# Designing a minibinder against a MarR family regulator

The target is a MarR family transcriptional regulator from Rhodospirillales.

Target sequence: MPGPRDRPTTQNGGPMLQLDSFIPYRINVLAKRISKALATRYQEQFGISVPEWRVLAILGREQPLSSNDLVERSQMDKAKVSRAVAALVDRGFLSRAVHPDDQRLLQLRFTAAGRALYERIAPLALAWQQQLLDALPPDDRAALTRLIDRMEERLREMDGV

Starting binder: SGLDRARRLVLEAIRQASPEQRRRLRRRLDSVRRAMDSGASRAEVLDLLRRALFVVIKDDDDVDNVRSVLSRADPGAIRAFVEFMRRALDRADQ

This is the structural model for those sequences.
């Protein structure tokens, strides 16, 4: 394991990113690892991919939504959202309806089967989160939430500057 | 070919799988076989196969690429692929 004297610097004085301490990298890697670990609770049992679960989860909070709404809320690219929506519609979990105010827009909502599926997976996801966080004292869990909120707020401020 | 790539992907996944994953995969493949033998629809068979693939392949795109290749194949190809996977499991358990 490298010590402090082993940290490289660039020739001519510019810093080199130390990825083990670069917070954006650390968060990205952790998020991917969390997503993969959580997926083991539903992929095999329900035949649901990660993008499909994300679509279901977002609609579980708010529906109806357009595909563009799903792109924005999921942070997934448009092609990935389109494939996930198509798969969920084909399997009978989502329905498409023409937007009442614009016939070119399609809105998505759960079918009865889709709601039943969501209601089976959501408790597993919550239980998995509890299992992940049980190692943390309650004060640390609260701090984690606050720190995430603070970073999100700071990002909004930086975008506005 | 797409089928050749699907076979190689699955072989590697089985080689890397834990003994517990291999047992679960075998049980799921048995379910796929029973569904085919009882006349289940092509859509149901492919759904059961997708669930089986998720035991050892966690990358969604890899699973869906294998499923896509098989969805375009004749019905015998799905059964042959299931048997290919069972034979691969038998070899891995040696």
């Amino acid at each position: 394991m490298p010590g402090p004297r082993d940290r490289p610097t660039t020739q001519n004085g510019g810093p080199m990113l130390q990825l083990d301490s670069f917070i954006p990298y650390r968060i990205n890697v952790l998020a991917k690892r969390i997503s993969k670990a959580l997926a083991t609770r539903y992929q095999e049992q329900f035949g649901i991919s990660v993008p499909e679960w994300r679509v279901l989860a977002i609609l579980g909070r708010e529906q109806p939504l357009s595909s563009n709404d799903l792109v924005e809320r999921s942070q997934m690219d448009k092609a990935k959202v389109s494939r996930a929506v198509a798969a969920l519609v084909d399997r009978g979990f989502l329905s498409r309806a023409v937007h009442p105010d614009d016939q070119r827009l399609l809105q998505l909502r759960f079918t009865a089967a889709g709601r039943a599926l969501y209601e089976r997976i959501a408790p597993l996801a919550l239980a998995w989160q509890q299992q992940l966080l049980d190692a943390l004292p309650p004060d640390d869990r609260a701090a984690l939430t606050r720190l995430i909120d603070r970073m999100e707020e700071r990002l909004r401020e930086m975008d506005g500057v | 070919s797409g089928l050749d790539r699907a076979r190689r992907l699955v072989l590697e996944a089985i080689r890397q799988a834990s003994p517990e994953q291999r047992r679960r995969l075998r049980r799921r493949l048995d379910s796929v076989r029973r569904a085919m033998d009882s006349g289940a629809s092509r859509a149901e068979v492919l759904d059961l196969l997708r669930r089986a693939l998720f035991v050892v392949i966690k990358d969604d795109d890899d699973v869906d690429n294998v499923r896509s290749v098989l969805s375009r194949a004749d019905p015998g190809a799905i059964r042959a692929f299931v048997e290919f996977m069972r034979r691969a499991l038998d070899r891995a358990d040696q």

Every structure and binding outcome here is a computer prediction, with no laboratory measurement behind it.

## Around target Gln43 and Glu44

Is a binder carrying valine 55 to serine and aspartate 60 to histidine expected to keep, gain or lose binding? It is likely to lose much of it, and no reliable complex emerges. In the starting design, Val55 rests against target Glu44, while Asp60 hydrogen-bonds to target Gln43 and the Val50 backbone. Serine offers less nonpolar surface, and histidine replaces a small acid with a ring. Either could be responsible. The starting design remains the parent.

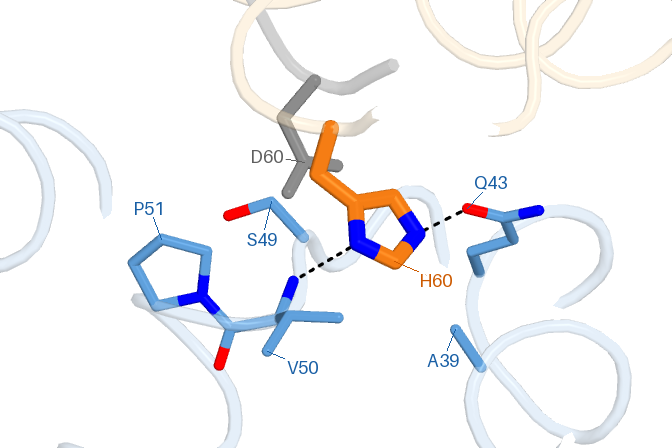
Aspartate 60 to histidine near target Gln43, Ser49, Val50 and Pro51, with the old side chain gray, the new one orange and target residues blue. In every panel, a dashed line is a polar contact in that particular model; the description keeps to bonds found in a majority of the models.

How would binding shift with arginine 28 to histidine, valine 55 to alanine and serine 71 to glutamate? It would probably strengthen, so this mutant becomes the parent. His28 hydrogen-bonds to target Glu44 where arginine formed a salt bridge. Ala55 still touches that glutamate, and binder Arg24 now lies against it too. Position 71 has no lasting contact before or after. Smaller neighbours may let Glu44 nestle in better, though no single mutation can be credited.

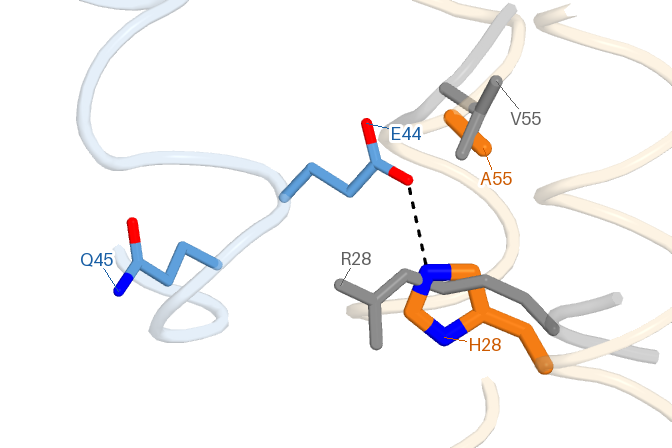
Arginine 28 to histidine and valine 55 to alanine beside target Glu44 and Gln45.

Should phenylalanine 54 to glutamine with aspartate 60 to glutamate be avoided? Yes, predicted binding drops steeply, the model cannot place the binder with confidence, and the parent stays. Binder Phe54 covers target Gln43, Glu44, Gly47, Ile48 and Ser49, a mostly loop surface that a flexible amide would probably fill poorly. Glu60 keeps its charge, but its extra length may also spoil the hydrogen bonds aspartate made.

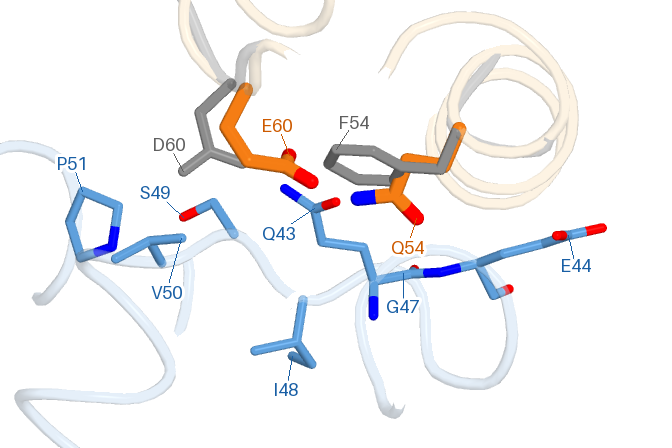
Phenylalanine 54 to glutamine and aspartate 60 to glutamate, overlaid on the parent's pose near target Gln43, Glu44 and Gly47 through Pro51.

## Binder helix 4 and the arginines of helices 2 and 3

Does valine 63 to phenylalanine with aspartate 64 to tyrosine enhance binding? Yes, in the prediction it does, and both are carried forward. Neither old side chain on helix 4 held a steady contact. Now Phe63 reaches target Ser49 and Tyr64 lies against target Arg83, whose flat guanidinium and long stem suit an aromatic partner. The added surface seems to outweigh the hydrogen bonds that binder Lys58 and Asp60 lose with target Gln43.

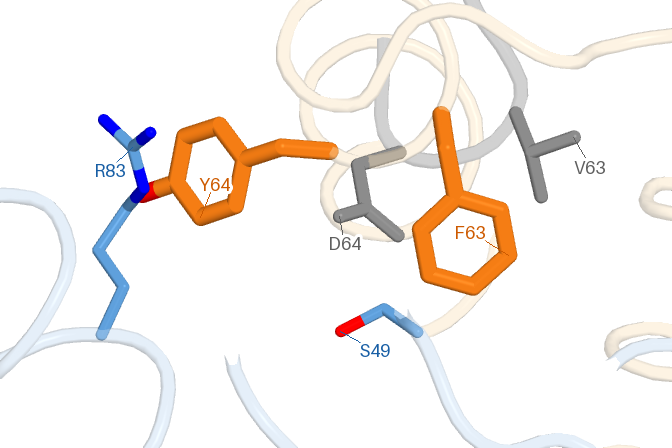
Valine 63 to phenylalanine and aspartate 64 to tyrosine beside target Ser49 and Arg83.

What is expected of arginine 24 to lysine, arginine 50 to tyrosine and lysine 58 to serine together? A large loss of binding is likely, so the parent is retained. Lys24 preserves the salt bridge to target Glu44 but no longer packs against it. Arg50 bonded to target Glu52 and the Gly47 backbone and leaned on Arg91, whereas Tyr50 only grazes Arg91. Position 58 is marginal in both forms. The thinner contacts at 24 and 50 are plausible causes, and new hydrogen bonds from binder Tyr64 do not compensate.

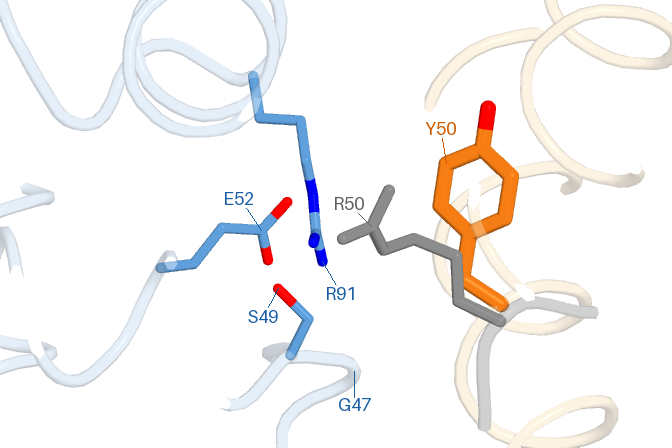
Arginine 50 to tyrosine among target Gly47, Ser49, Glu52 and Arg91.

How would binding respond to arginine 24 to tyrosine, arginine 51 to asparagine and alanine 55 to tyrosine? It would likely weaken greatly, with no dependable binding mode, and the mutant is set aside. All three original residues touch target Glu44, and Arg51 also contacts target Phe46 and the Gln45 backbone. The mutations remove two positive charges around an acid, and the ring at 55 may crowd it.

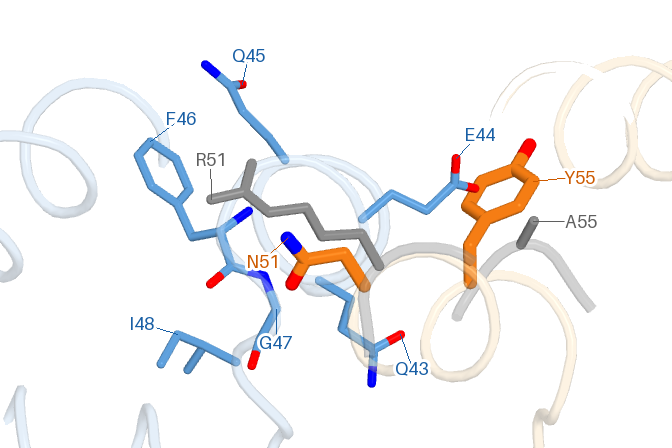
Arginine 51 to asparagine and alanine 55 to tyrosine, overlaid on the parent's pose along target Gln43 through Ile48.

Is the combination of arginine 24 to leucine, aspartate 60 to threonine and tyrosine 64 to phenylalanine one to avoid? Yes, modelled binding falls sharply and no trustworthy complex forms, leaving the parent unchanged. Leucine cannot make the salt bridge to target Glu44, threonine alters the side chain touching target Pro51, and phenylalanine removes the hydroxyl from the ring beside target Arg83. Their separate effects cannot be read from this mutant.

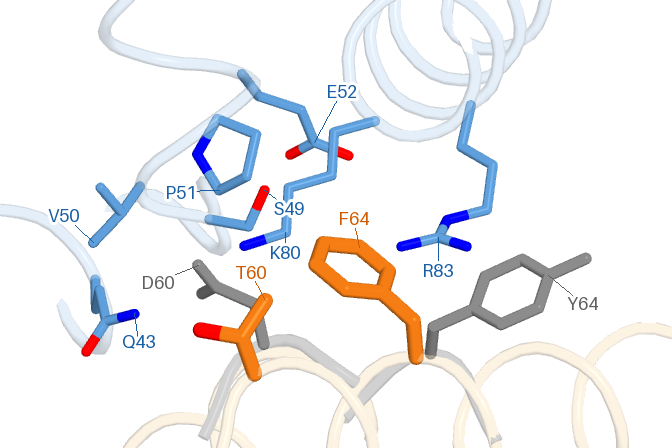
Aspartate 60 to threonine and tyrosine 64 to phenylalanine, overlaid on the parent's pose near target Ser49, Pro51, Glu52 and Arg83.

Does serine 68 to aspartate improve binding? Yes, it is predicted to, and it joins the parent. Serine had no regular partner, but aspartate forms a salt bridge with target Arg83 as binder Asp61 gives one up. Binder Asn65 now hydrogen-bonds to Arg83, and Tyr64 to target Ser49 and Glu52. The single mutation earns the credit, perhaps because an acid here helps seat helix 4 against the arginine.

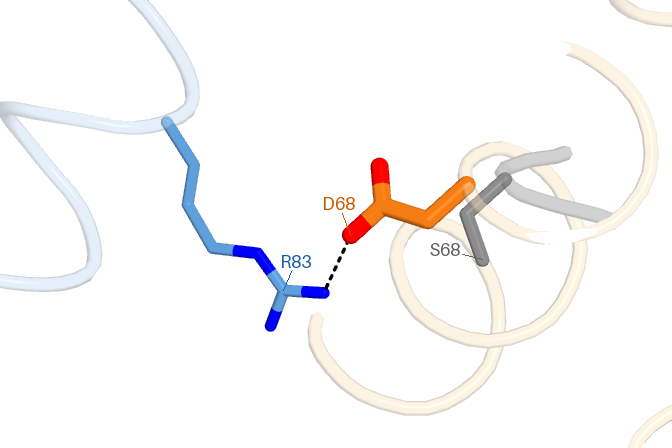
Serine 68 to aspartate beside target Arg83.

## The binder's flanks and the side facing target Arg83 and Arg91

Will serine 31 to aspartate keep, gain or lose binding? It is likely to keep it about level, and is not adopted. Neither side chain at this helix 2 position engages the target, so the added charge has no evident partner.

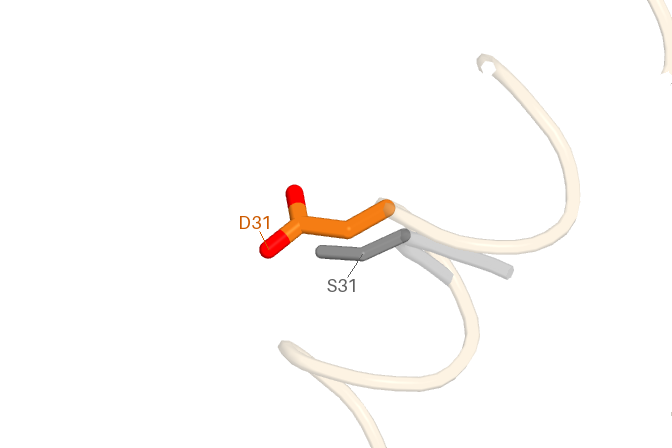
Serine 31 to aspartate, with no target residue close enough to draw.

How would binding change with aspartate 93 to glutamate? It would probably not shift, and the parent stands. This helix 5 position makes no lasting target contact with either acid. Elsewhere, binder Lys58 moves against the like-charged target Lys36, with no apparent net effect.

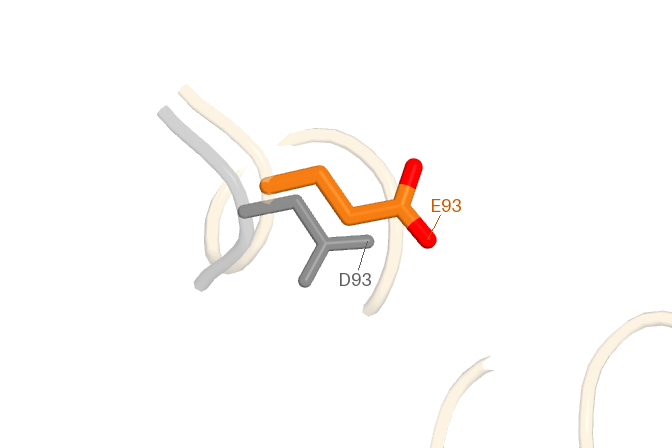
Aspartate 93 to glutamate, with no target residue within drawing range.

Should aspartate 47 to tyrosine, arginine 51 to lysine and phenylalanine 63 to tryptophan be avoided as a set? Yes, predicted binding drops, so none is kept. Tyr47 touches target Arg91 but cannot form aspartate's salt bridge. Lys51 still meets target Glu44 but loses Phe46 and the hydrogen bond to the Gln45 backbone. Trp63 rests on target Ser49 as phenylalanine did, which makes the first two mutations the likelier causes.

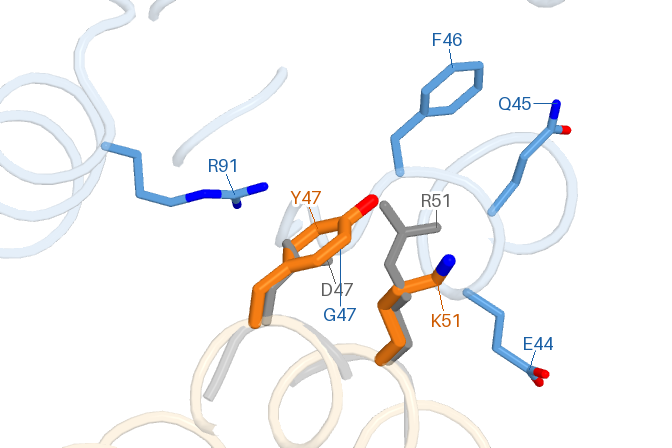
Aspartate 47 to tyrosine and arginine 51 to lysine near target Glu44, Gln45, Phe46 and Arg91.

Does methionine 36 to leucine enhance binding? No, computed binding is essentially unaltered, and methionine stays. One hydrophobic side chain replaces another on helix 2, and neither has a steady contact with the target.

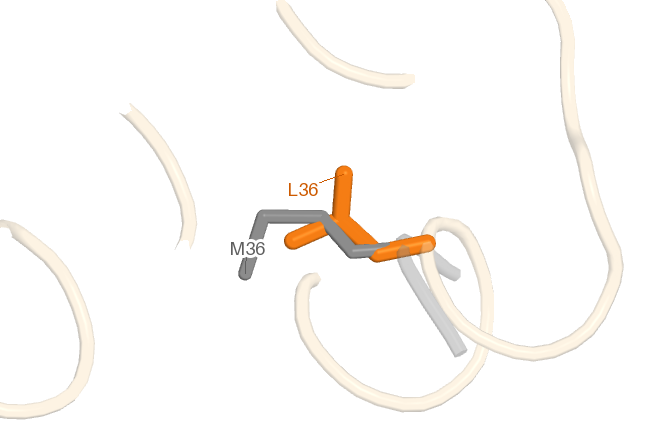
Methionine 36 to leucine, with no target residue near enough to show.

Is arginine 67 to methionine expected to keep, gain or lose binding? It is likely to gain, and becomes the parent. Arg67 only brushed target Arg83 and Ala87, and methionine makes no steady contact. Binder Arg50 even loses its bonds to target Gly47 and Glu52, and Asn65 its bond to target Arg83. The contacts do not explain the gain, though removing a positive charge near Arg83 may ease repulsion.

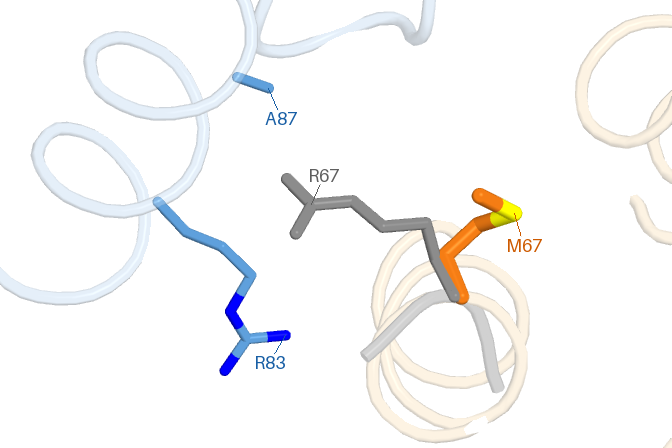
Arginine 67 to methionine near target Arg83 and Ala87.

## Across target Arg91, Glu44 and Arg83

How would binding shift with arginine 50 to leucine? It would likely weaken a great deal, with no convincing complex, so arginine is retained. In the parent, Arg50 lies against target Arg91 despite their like charges. Arginines can stack, and this one may also benefit from the nearby target Glu52, its earlier partner. Leucine offers neither that reach nor that charge, an explanation that also fits the earlier tyrosine mutant.

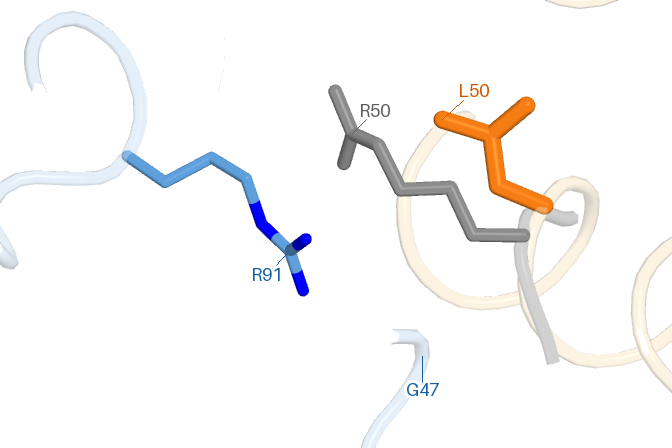
Arginine 50 to leucine, overlaid on the parent's pose near target Gly47 and Arg91.

Should arginine 24 to methionine be avoided? Yes, predicted binding falls steeply, the binder's placement becomes uncertain, and the parent is kept. Arg24 both packs against target Glu44 and pairs with its charge, while methionine is long but neutral. This mutant isolates the importance of the position. The earlier lysine mutant, though it had other mutations, hints that charge alone may not suffice.

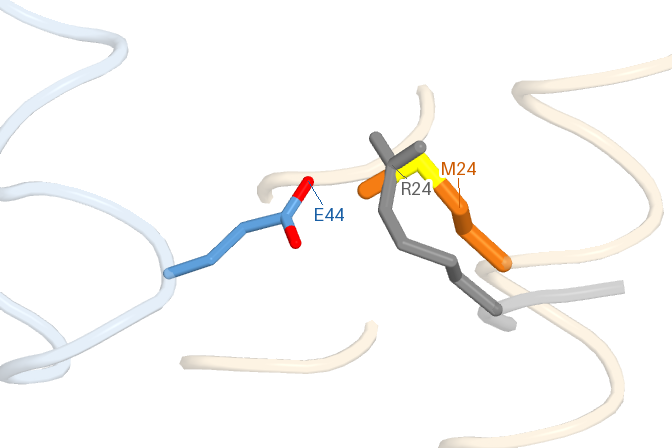
Arginine 24 to methionine beside target Glu44.

Does glutamate 12 to alanine with tyrosine 64 to aspartate enhance binding? No, it greatly reduces modelled binding and is not carried forward. Position 12, on helix 1, has no steady target contact either way. Asp64 gains a salt bridge to target Arg83 but lacks tyrosine's hydrogen bonds to target Ser49 and Glu52, and binder Phe63 comes away from Ser49. Binder Arg50 recovers its earlier bonds, to no avail. Losing the tyrosine is the probable cause, although an effect of position 12 on the fold is not excluded.

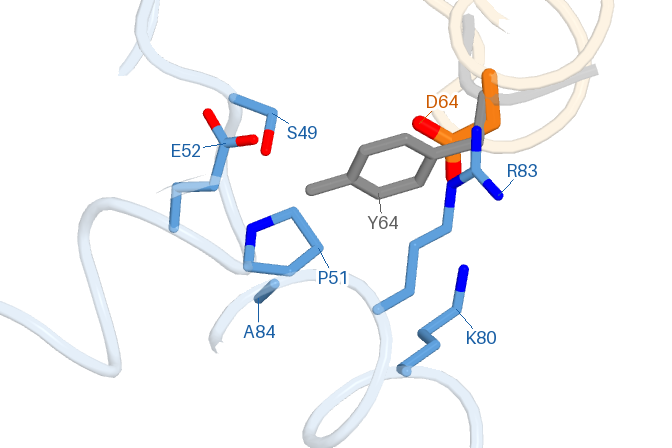
Tyrosine 64 to aspartate among target Ser49, Glu52, Lys80 and Arg83.

What is the outlook for phenylalanine 54 to glutamine with alanine 55 to asparagine? Binding is likely to drop heavily, with no reliable complex, and the parent stays. Ala55 only skims target Glu44, whereas Phe54 spans the neighbouring target loop. Both mutants containing Gln54 fare this way, which points to the lost ring, though neither changes it alone.

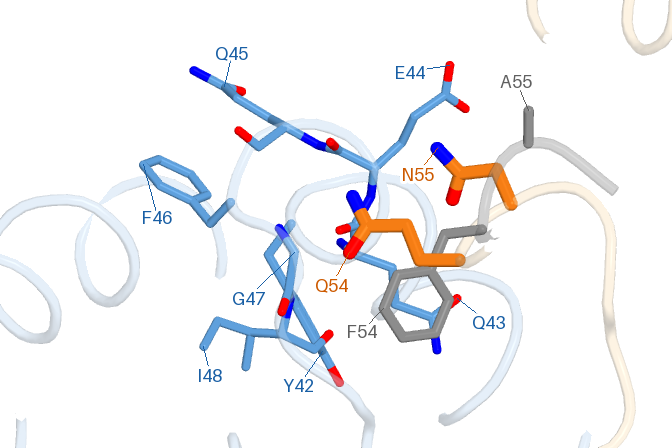
Phenylalanine 54 to glutamine and alanine 55 to asparagine, overlaid on the parent's pose along target Tyr42 through Ile48.

## The whole interface

The best design is the parent obtained with arginine 67 to methionine, which also carries His28, Ala55, Phe63, Tyr64, Asp68 and Glu71. It is predicted to bind far better than the starting design, with a confidently modelled interface.

Final binder: SGLDRARRLVLEAIRQASPEQRRRLRRHLDSVRRAMDSGASRAEVLDLLRRALFAVIKDDDDFYNVMDVLERADPGAIRAFVEFMRRALDRADQ

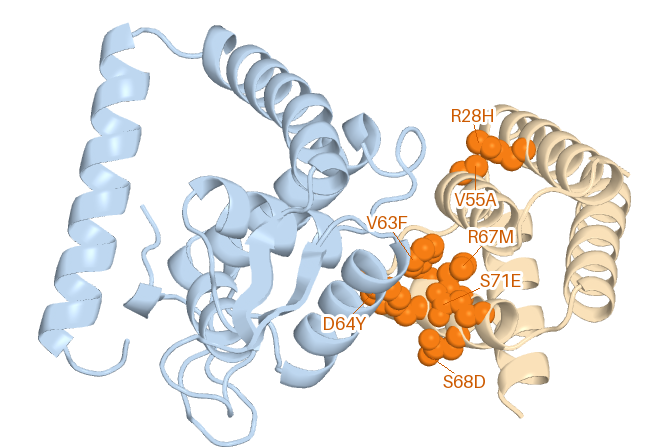
The final complex, with the target pale blue, the binder pale orange and side chains that differ from the start as orange spheres.

At the target loop from Gln43 to Ser49, the predictions favor binder Arg24 paired with Glu44, Arg51 reaching Phe46 and the Gln45 backbone, and the ring of Phe54 across the loop. His28 and a small Ala55 suit the space around Glu44, though they arrived together. Opposite target Arg91, they favor an acid at binder position 47 and arginine at 50.

On helix 4, they favor Phe63 against target Ser49, and Tyr64 linking target Ser49, Glu52 and Arg83. Binder Asp60 touches target Pro51, and Asp61 pairs with target Lys80. Neutral Met67 and acidic Asp68 each improve predicted binding, although neither holds a steady contact in the final model.

The predictions argue most directly against replacing binder Arg24 or Arg50 with a neutral, hydrophobic side chain. With less certainty, since other mutations came along, they disfavor losing the rings at 54 and 64, replacing Asp47, Arg51 or Asp60, and putting polar or bulky residues at 55. The substitutions tried at 31, 36 and 93 make little predicted difference.